# Mutating a nanobody against a CARD domain-containing protein

The chemical problem at this site was how to cover a surface on which greasy and polar groups sit side by side. The target, a CARD domain-containing protein from Mastacembelus armatus, presents helices and loops that mix leucine, isoleucine and aromatic rings with hydroxyls and charges. Burying the first kind is generally favorable, while burying the second is costly unless the binder supplies a partner.

Target sequence (possibly one domain of the protein): MYVFLILTDQTSWAQFVQDVSEQVLNQLLDSLLQQGVINQEEMESARAETRADRARAVIDTVRRKGTEASSVLIDSLCQLDPHVFQNLGPDVK

Starting nanobody, a 120-residue VHH: EVQLAESGGGLVEPGGSLRLSCAASGRTSSILLSGWGRQAPGKQRELVATITSLGSINYVDSVKGRFTISRDNAKNTVYLQMNSLKPEDTAVYYCNALYYDSSGELVYSWGQGTQVTVSS

Co-folded model of the target and the binder:
Amino acid sequence: MYVFLILTDQTSWAQFVQDVSEQVLNQLLDSLLQQGVINQEEMESARAETRADRARAVIDTVRRKGTEASSVLIDSLCQLDPHVFQNLGPDVK
Amino acid sequence: EVQLAESGGGLVEPGGSLRLSCAASGRTSSILLSGWGRQAPGKQRELVATITSLGSINYVDSVKGRFTISRDNAKNTVYLQMNSLKPEDTAVYYCNALYYDSSGELVYSWGQGTQVTVSS
């Protein structure tokens, strides 16, 4: 499983969109649907998009739904890919 | 925003134990992920352990079975129990948090660090 969420000095969902694999993204969508973070219409709308646009749509939907929805997203990502948040923080070199 | 304060570091013999604490203040309800990283002299900072706000936990392979991350929500404090310490664990340990700041941007905050030294 090759998914990196690389976080710089300021964390950005743009890096998630760039790095998330198709497989992880589809599993994430299934998890969010099962946990009620997204509904069936949102799921179907997201699945009609290309990978990058699907990732963007998921992030936008979850951000609009508030911190609790974002907590579920982060928790699901950590369960699906334990390396997602292997962030080095500010570069010290 | 979120401020983090580490404590609990010190000098310990190989095989010993330490418990690190990270007290969070400020926008603590916005925290999505908390964790610990460490930086040994001349090396890059590495992630050690993370815990999500919903309780999912991950460790880097080198500490699995020896370190335990936990959280006390009432105290807004995250702990790292470090057992079976080795000289290779010598580093400055930093806690971190991933959260939404007041502008709605997703950011990382890092504490100032606490020194752990494992030596005979």
């Amino acid at each position: 499983m090759y998914v990196f969420l690389i976080l710089t000095d300021q964390t950005s969902w743009a890096q998630f969109v760039q790095d998330v694999s198709e497989q992880v993204l589809n599993q994430l969508l299934d998890s969010l649907l099962q946990q009620g973070v997204i509904n069936q219409e949102e799921m179907e709308s997201a699945r009609a998009e290309t990978r990058a646009d699907r990732a963007r749509a998921v992030i936008d939907t979850v951000r609009r739904k508030g911190t609790e929805a974002s907590s579920v997203l982060i928790d699901s990502l950590c369960q699906l890919d334990p390396h997602v948040f292997q962030n080095l923080g500010p570069d010290v070199k | 925003e979120v401020q983090l304060a580490e404590s609990g570091g010190g000098l310990v013999e190989p095989g010993g134990s330490l418990r690190l604490s990270c007290a969070a203040s400020g926008r603590t309800s916005s925290i999505l992920l908390s964790g610990w990283g460490r930086q040994a002299p001349g090396k890059q900072r590495e992630l050690v352990a993370t815990i999500t706000s919903l309780g999912s936990i991950n460790y880097v392979d080198s500490v699995k079975g020896r370190f335990t991350i936990s959280r006390d929500n009432a105290k807004n404090t995250v702990y790292l129990q470090m057992n079976s310490l080795k000289p290779e664990d010598t580093a400055v340990y930093y806690c971190n948090a991933l959260y939404y700041d007041s502008s709605g941007e997703l950011v990382y905050s890092w504490g100032q660090g606490t020194q752990v030294t494992v030596s005979s």

Numbering runs sequentially along each chain, with no antibody scheme. All structures and effects were computed by comparing predicted interfaces, and none was measured.

In the starting model, CDR1 and CDR2 lay along the target helix carrying S70, S71 and D75. CDR3 reached target L7, T11, W13 and R63, while binder L33 and L98 shared target F85. Each mutant was compared with the baseline, meaning the best design up to that point.

## T52K and N58Y

According to the prediction, this CDR2 mutant bound far worse than the baseline. T52 had hydrogen-bonded to target D75 and touched C78, while N58 had rested against target P82. The mutant could not be placed reliably. Lysine might seem a natural partner for aspartate, but it may have been too long for this spot.

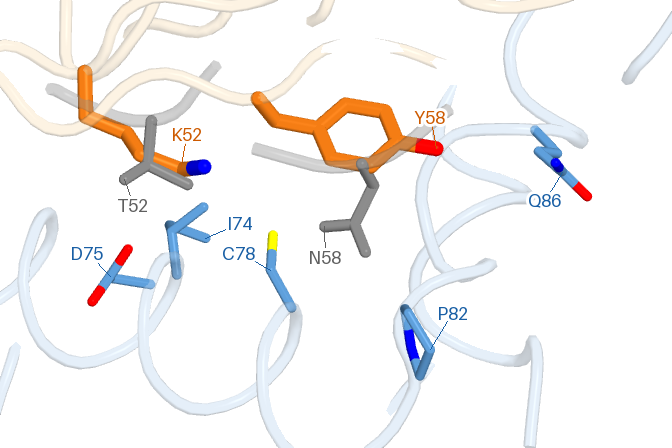
T52K and N58Y near target D75, C78 and P82, with old side chains gray, new ones orange and target residues blue. These views use one predicted model apiece and draw its polar contacts as dashes; only those that persist from model to model count as bonds in the text.

## L32F and Y108T

The predicted verdict on L32F with Y108T was destabilizing for binding. In CDR1, F32 kept leucine's contacts with target S70 and I74 and added T67. In CDR3, T108 traded tyrosine's contact with target L7 for a hydrogen bond to the I6 backbone. The binder moved and L33 left target F85, so lost hydrophobic contact may have outweighed the gains.

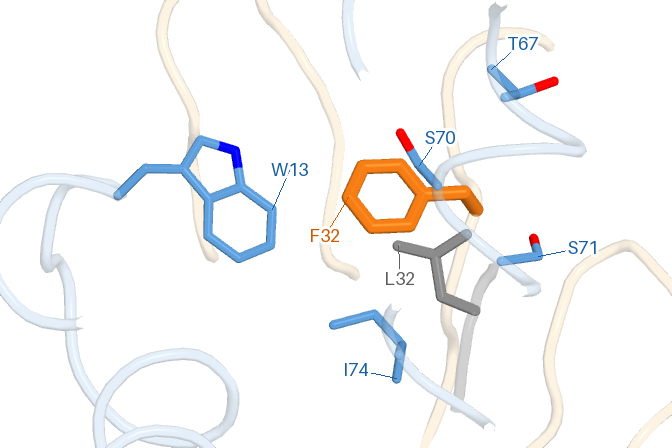
L32F with target T67, S70, S71 and I74.

## N58Y and Y100W

Modelling N58Y with Y100W appeared to leave binding about the same. Y58 still lay against target P82. In CDR3, W100 kept tyrosine's hydrogen bond to target S70, lost the one to W13 and touched R63. Since N58Y was tolerated here, T52K became the likelier culprit in the earlier pair.

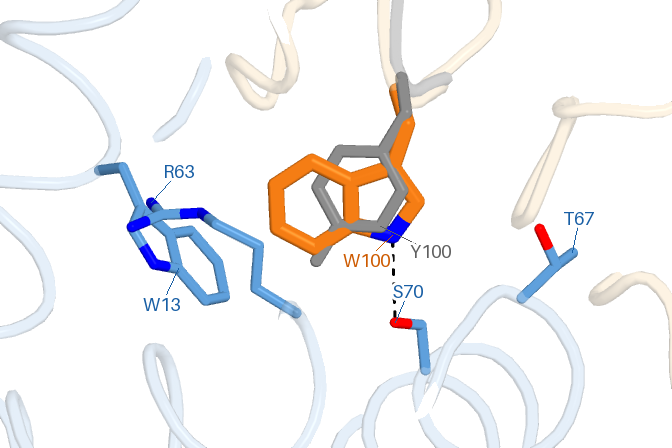
Y100W with target W13, R63, T67 and S70.

## L33R and L106T

The L33R and L106T mutant was predicted to bind far worse. L33 in CDR1 had touched target F85, and L106 in CDR3 had covered target T11 and W13 while pairing backbones with T11. No dependable complex emerged. Both mutations made a leucine beside an aromatic ring more polar, and either could have been costly.

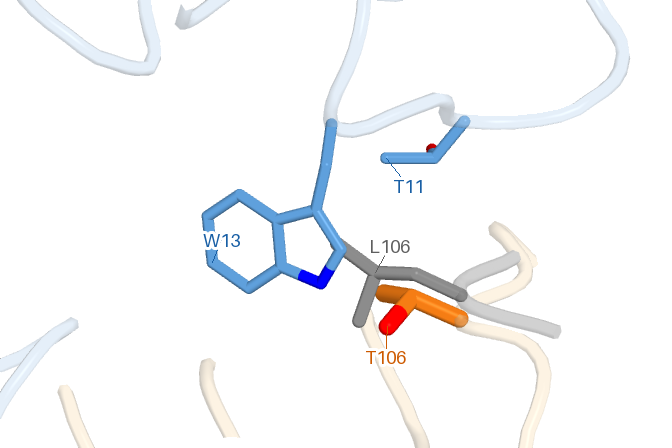
L106T laid onto the baseline's pose, with target T11 and W13.

## S30T and Y100D

For S30T with Y100D, the computed verdict was roughly neutral. Position 30 in CDR1 only grazed target T67, before and after. D100 lost tyrosine's contacts with target S70 but still hydrogen-bonded to W13, which suggested that position 100 did not need a ring.

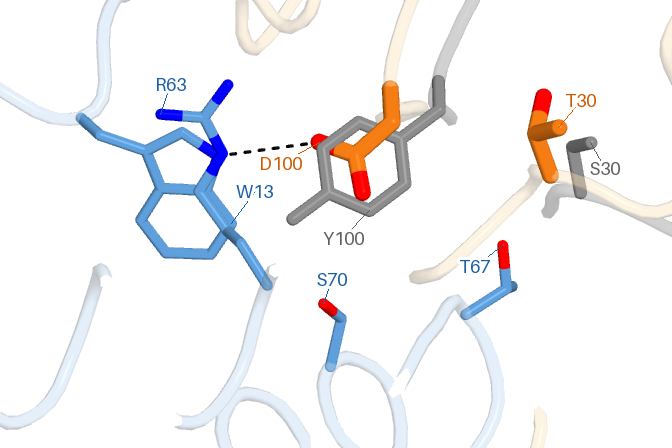
Y100D and S30T with target W13, R63, T67 and S70.

## S30M and L54A

In the model, S30M with L54A appeared to impair binding. S30 had been peripheral, whereas L54 in CDR2 had spread across target S71, V72 and D75. The mutant's placement was uncertain. Alanine covers much less surface than leucine, making L54A a plausible cause, though S30M could not be excluded.

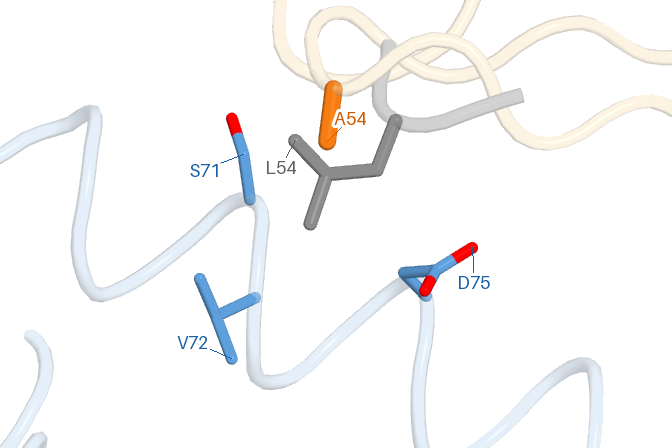
L54A with target S71, V72 and D75.

## S56A and Y100W

By the prediction, S56A with Y100W bound worse than the baseline. Alanine removed the CDR2 hydroxyl that had hydrogen-bonded to target D75 and Q79. W100 touched target W13 and R63 and bonded to S70. Y100W had been tolerated alongside N58Y, so suspicion fell on placing a nonpolar group beside this polar patch.

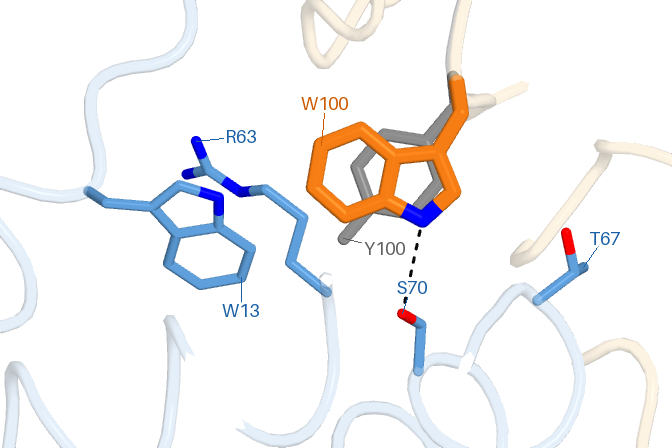
Y100W among target W13, R63, T67 and S70.

## S53R and E105T

The predicted verdict on S53R with E105T was stabilizing, and this mutant became the baseline. In CDR2, R53 kept serine's hydrogen bond to target S71, lay along T67 and formed a salt bridge with E68. In CDR3, E105 had only brushed target R63, and T105 had no consistent partner. Arginine's reach and charge offered the clearest explanation, although the mutations were not separated.

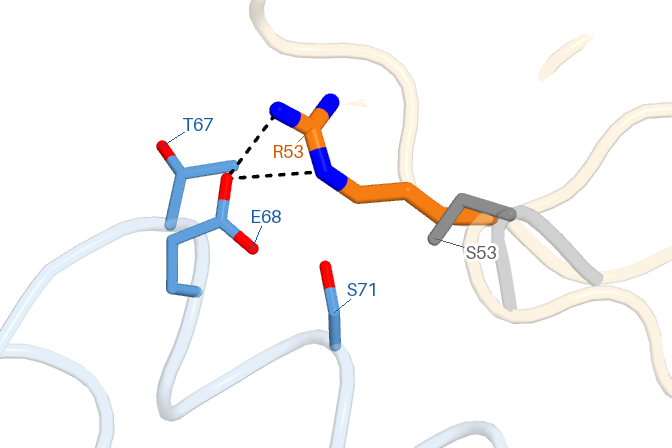
S53R with target T67, E68 and S71.

## R53M and L98H

Modelled together, R53M and L98H appeared to weaken binding. Methionine still touched target T67 and S71 but could make neither the salt bridge nor the hydrogen bond. In CDR3, H98 left target F85 for Y2, F4 and L88 as the binder repositioned. These new contacts apparently did not compensate.

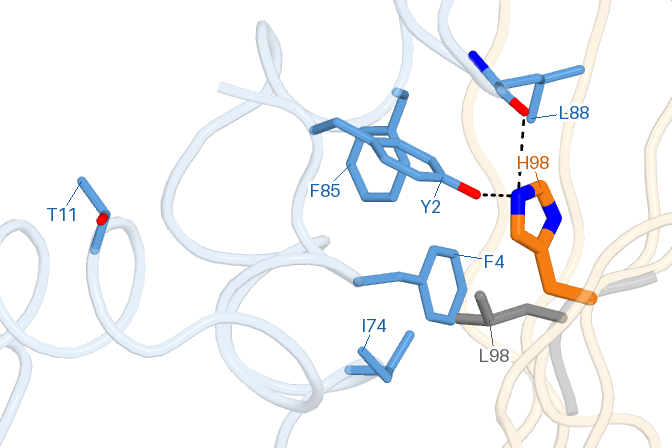
L98H with target Y2, F4, T11, I74, F85 and L88.

## T52W and L54N

The prediction had T52W with L54N binding far worse than the baseline, and gave no trustworthy arrangement. Tryptophan put a large ring where a small hydroxyl had met target D75. Asparagine put an amide where leucine had covered target V72. Crowding and lost hydrophobic contact were both plausible.

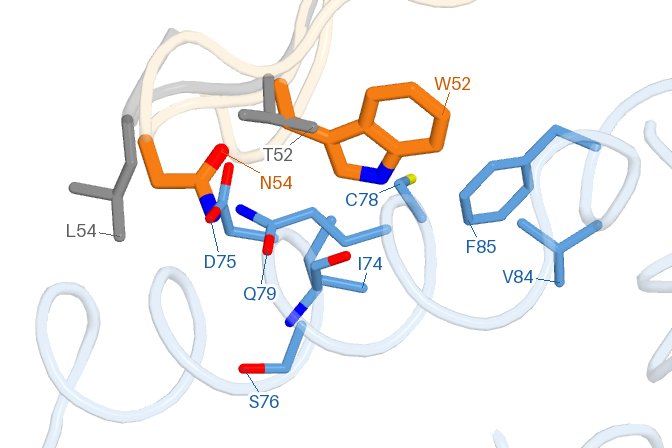
T52W and L54N laid onto the baseline's pose, with target I74, D75, C78 and Q79.

## S30N and L106R

The computed verdict on S30N with L106R was strongly destabilizing. N30 gained a hydrogen bond to target T67. R106 stayed against target W13 but left T11, bonding to the backbone of L7 and D9. The binder shifted, and L33 lost target I74 and F85. The added polar contacts may have come at the expense of the overall fit.

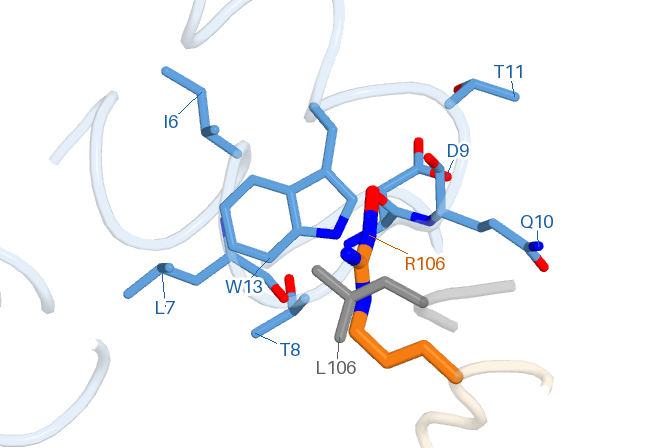
L106R with target L7, D9, T11 and W13.

## T52I and V107K

In the model, T52I with V107K appeared to impair binding severely, leaving the complex poorly defined. Isoleucine is branched like threonine but larger, and has no hydroxyl to offer target D75. V107 in CDR3 had only skimmed target T11, so position 52 seemed the likelier problem, though the new lysine may have contributed.

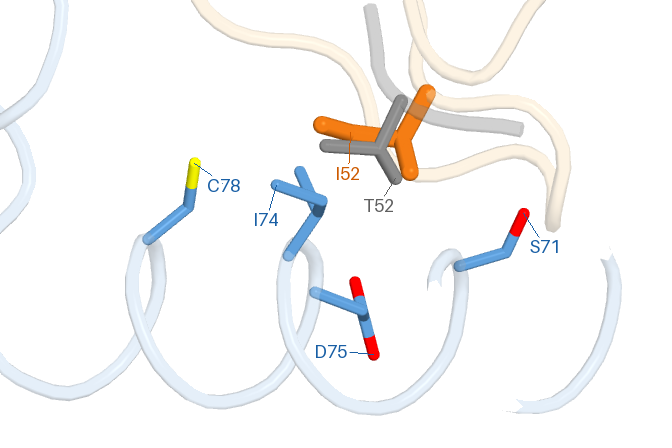
T52I with target S71, I74, D75 and C78.

## T52N and Y108H

The T52N and Y108H mutant was predicted to bind worse. N52 touched target D75 without hydrogen-bonding to it, so polarity alone did not seem to replace threonine. H108 left target L7 for F85 and backbone pairing with P90 and V92. In the altered orientation, binder L54 also lost target S71 and V72.

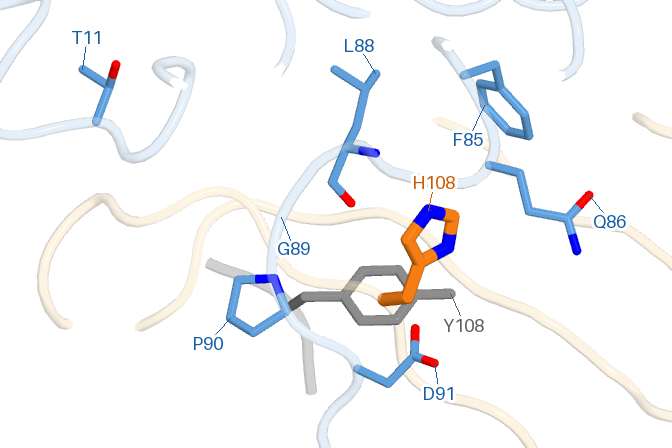
Y108H with target F85, L88, P90 and D91.

## L33Y and R53G

For L33Y with R53G, the predicted verdict was strongly destabilizing. Y33 kept leucine's contacts with target I74 and F85 and added C78, but glycine gave up all of arginine's, including the E68 salt bridge. The binder moved, and Y108 lost target L7. Removing arginine was the obvious loss, though the bulkier ring may also have disturbed the fit.

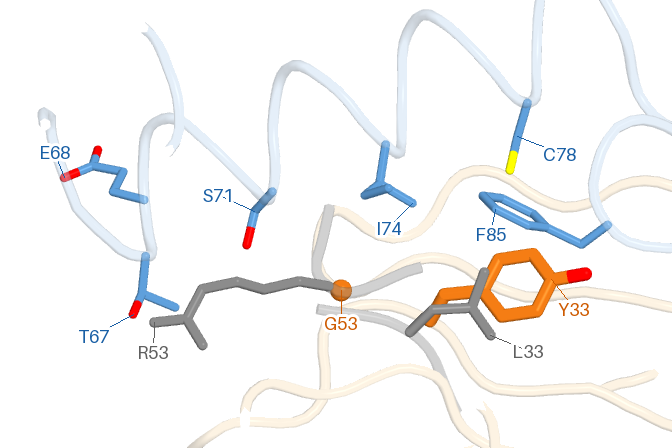
L33Y and R53G with target E68, S71, I74 and F85.

## L33F and Y108E

Modelling L33F with Y108E suggested weaker binding. F33 left target I74 and F85, E108 left target L7, and both met target F4 in a rearranged complex. Binder L98 lost F85 too. A carboxylate is a poor partner for leucine, and position 33 may have needed leucine's shape as well as its greasiness.

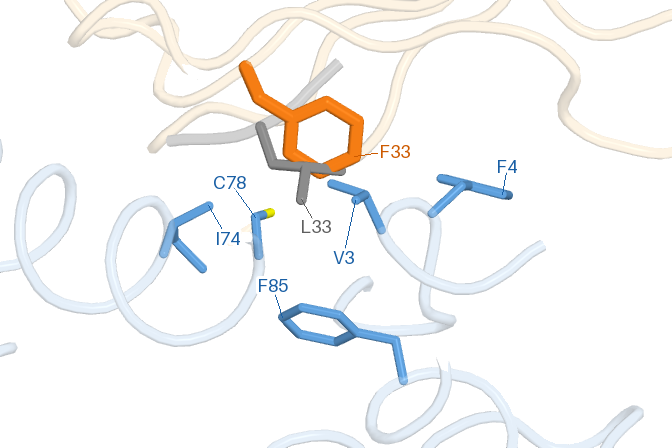
L33F with target F4, I74, C78 and F85.

## L98V and G104L

According to the prediction, this CDR3 mutant bound worse than the baseline. V98 touched target L7 in place of F85, and the binder settled differently. L104, like glycine, hardly reached target R63. Valine may have been too short for F85, or losing glycine may have restricted the loop.

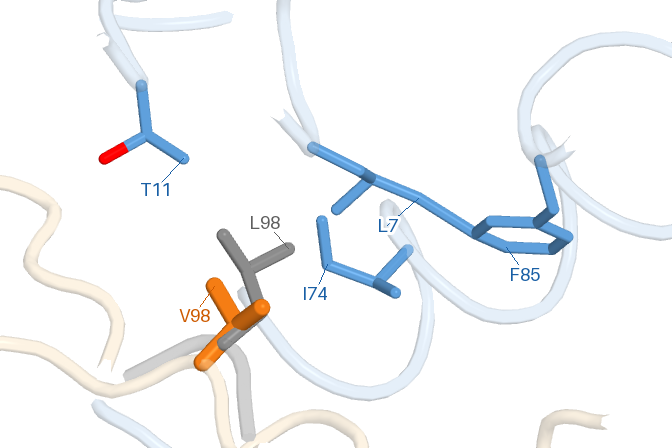
L98V with target L7, T11, I74 and F85.

## G55P and Y108N

The computed verdict on G55P with Y108N was destabilizing. N108 stayed against target L7 and added a hydrogen bond to T11. In CDR2, P55 lost glycine's faint contact with target D75, while neighboring L54 came off target S71 and V72. Proline may have distorted the turn, and asparagine offered less nonpolar surface than tyrosine.

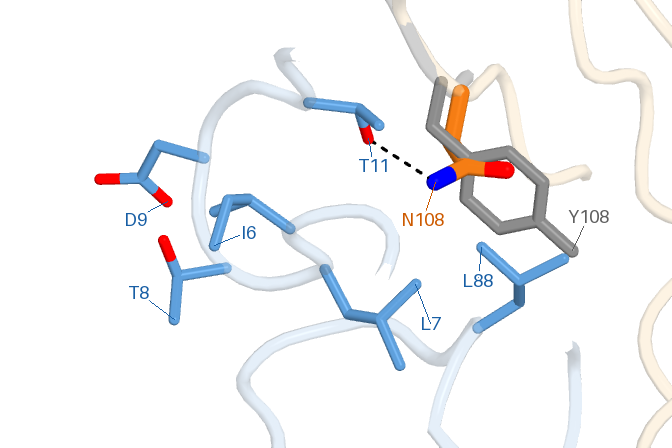
Y108N with target L7, T8, T11 and L88.

## S56N and Y108F

In the model, S56N with Y108F appeared to enhance binding greatly, and this mutant became the baseline. F108 kept target L7, added L88 and paired backbones with T8, while binder V107 gained target D9. N56 lost serine's hydrogen bonds to target D75 and Q79, so those were evidently dispensable here. Dropping tyrosine's hydroxyl may have let the ring settle between the leucines, but Y108F was never tested alone.

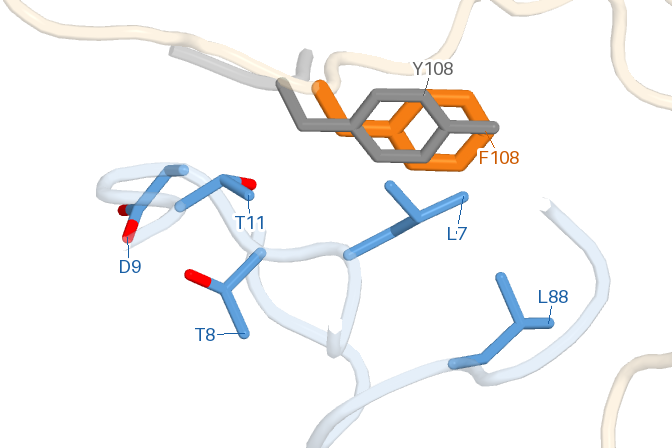
Y108F with target L7, T8, D9 and L88.

## What the target wants from a binder

The best design carried S53R, S56N, E105T and Y108F. It was predicted to bind far better than the starting nanobody, with a confidently modelled interface.

Final sequence: EVQLAESGGGLVEPGGSLRLSCAASGRTSSILLSGWGRQAPGKQRELVATITRLGNINYVDSVKGRFTISRDNAKNTVYLQMNSLKPEDTAVYYCNALYYDSSGTLVFSWGQGTQVTVSS

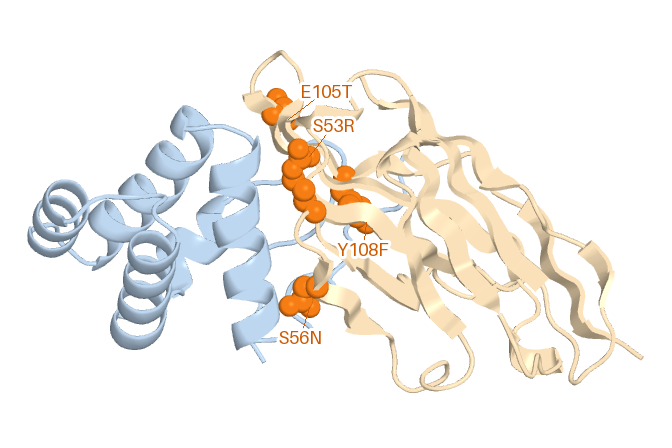
The whole final complex, with the target pale blue, the binder pale orange and side chains that differ from the start as orange spheres.

Because every mutant carried paired mutations, preferences at single positions are inferences. Along the target helix, the predictions favored a small hydroxyl at binder position 52 for target D75, a long positive side chain at 53 for target E68, and leucines at 32 and 54 for target I74 and V72.

Around the target loops, they favored leucines at binder positions 33 and 98 against target F85, leucine at 106 over target T11 and W13, and phenylalanine at 108 between target L7 and L88. Framework L47 and W110 also touched target L88, and CDR3 paired its backbone with target T8 and T11. Binder positions 58 and 100 looked more forgiving, and 56 accepted asparagine.

The predictions argued against enlarging T52, removing the charge at 53, resizing the contact leucines, or putting polar side chains at 33, 54, 98, 106 or 108. Mutants that gained hydrogen bonds while losing hydrophobic contacts repeatedly fared worse in the models.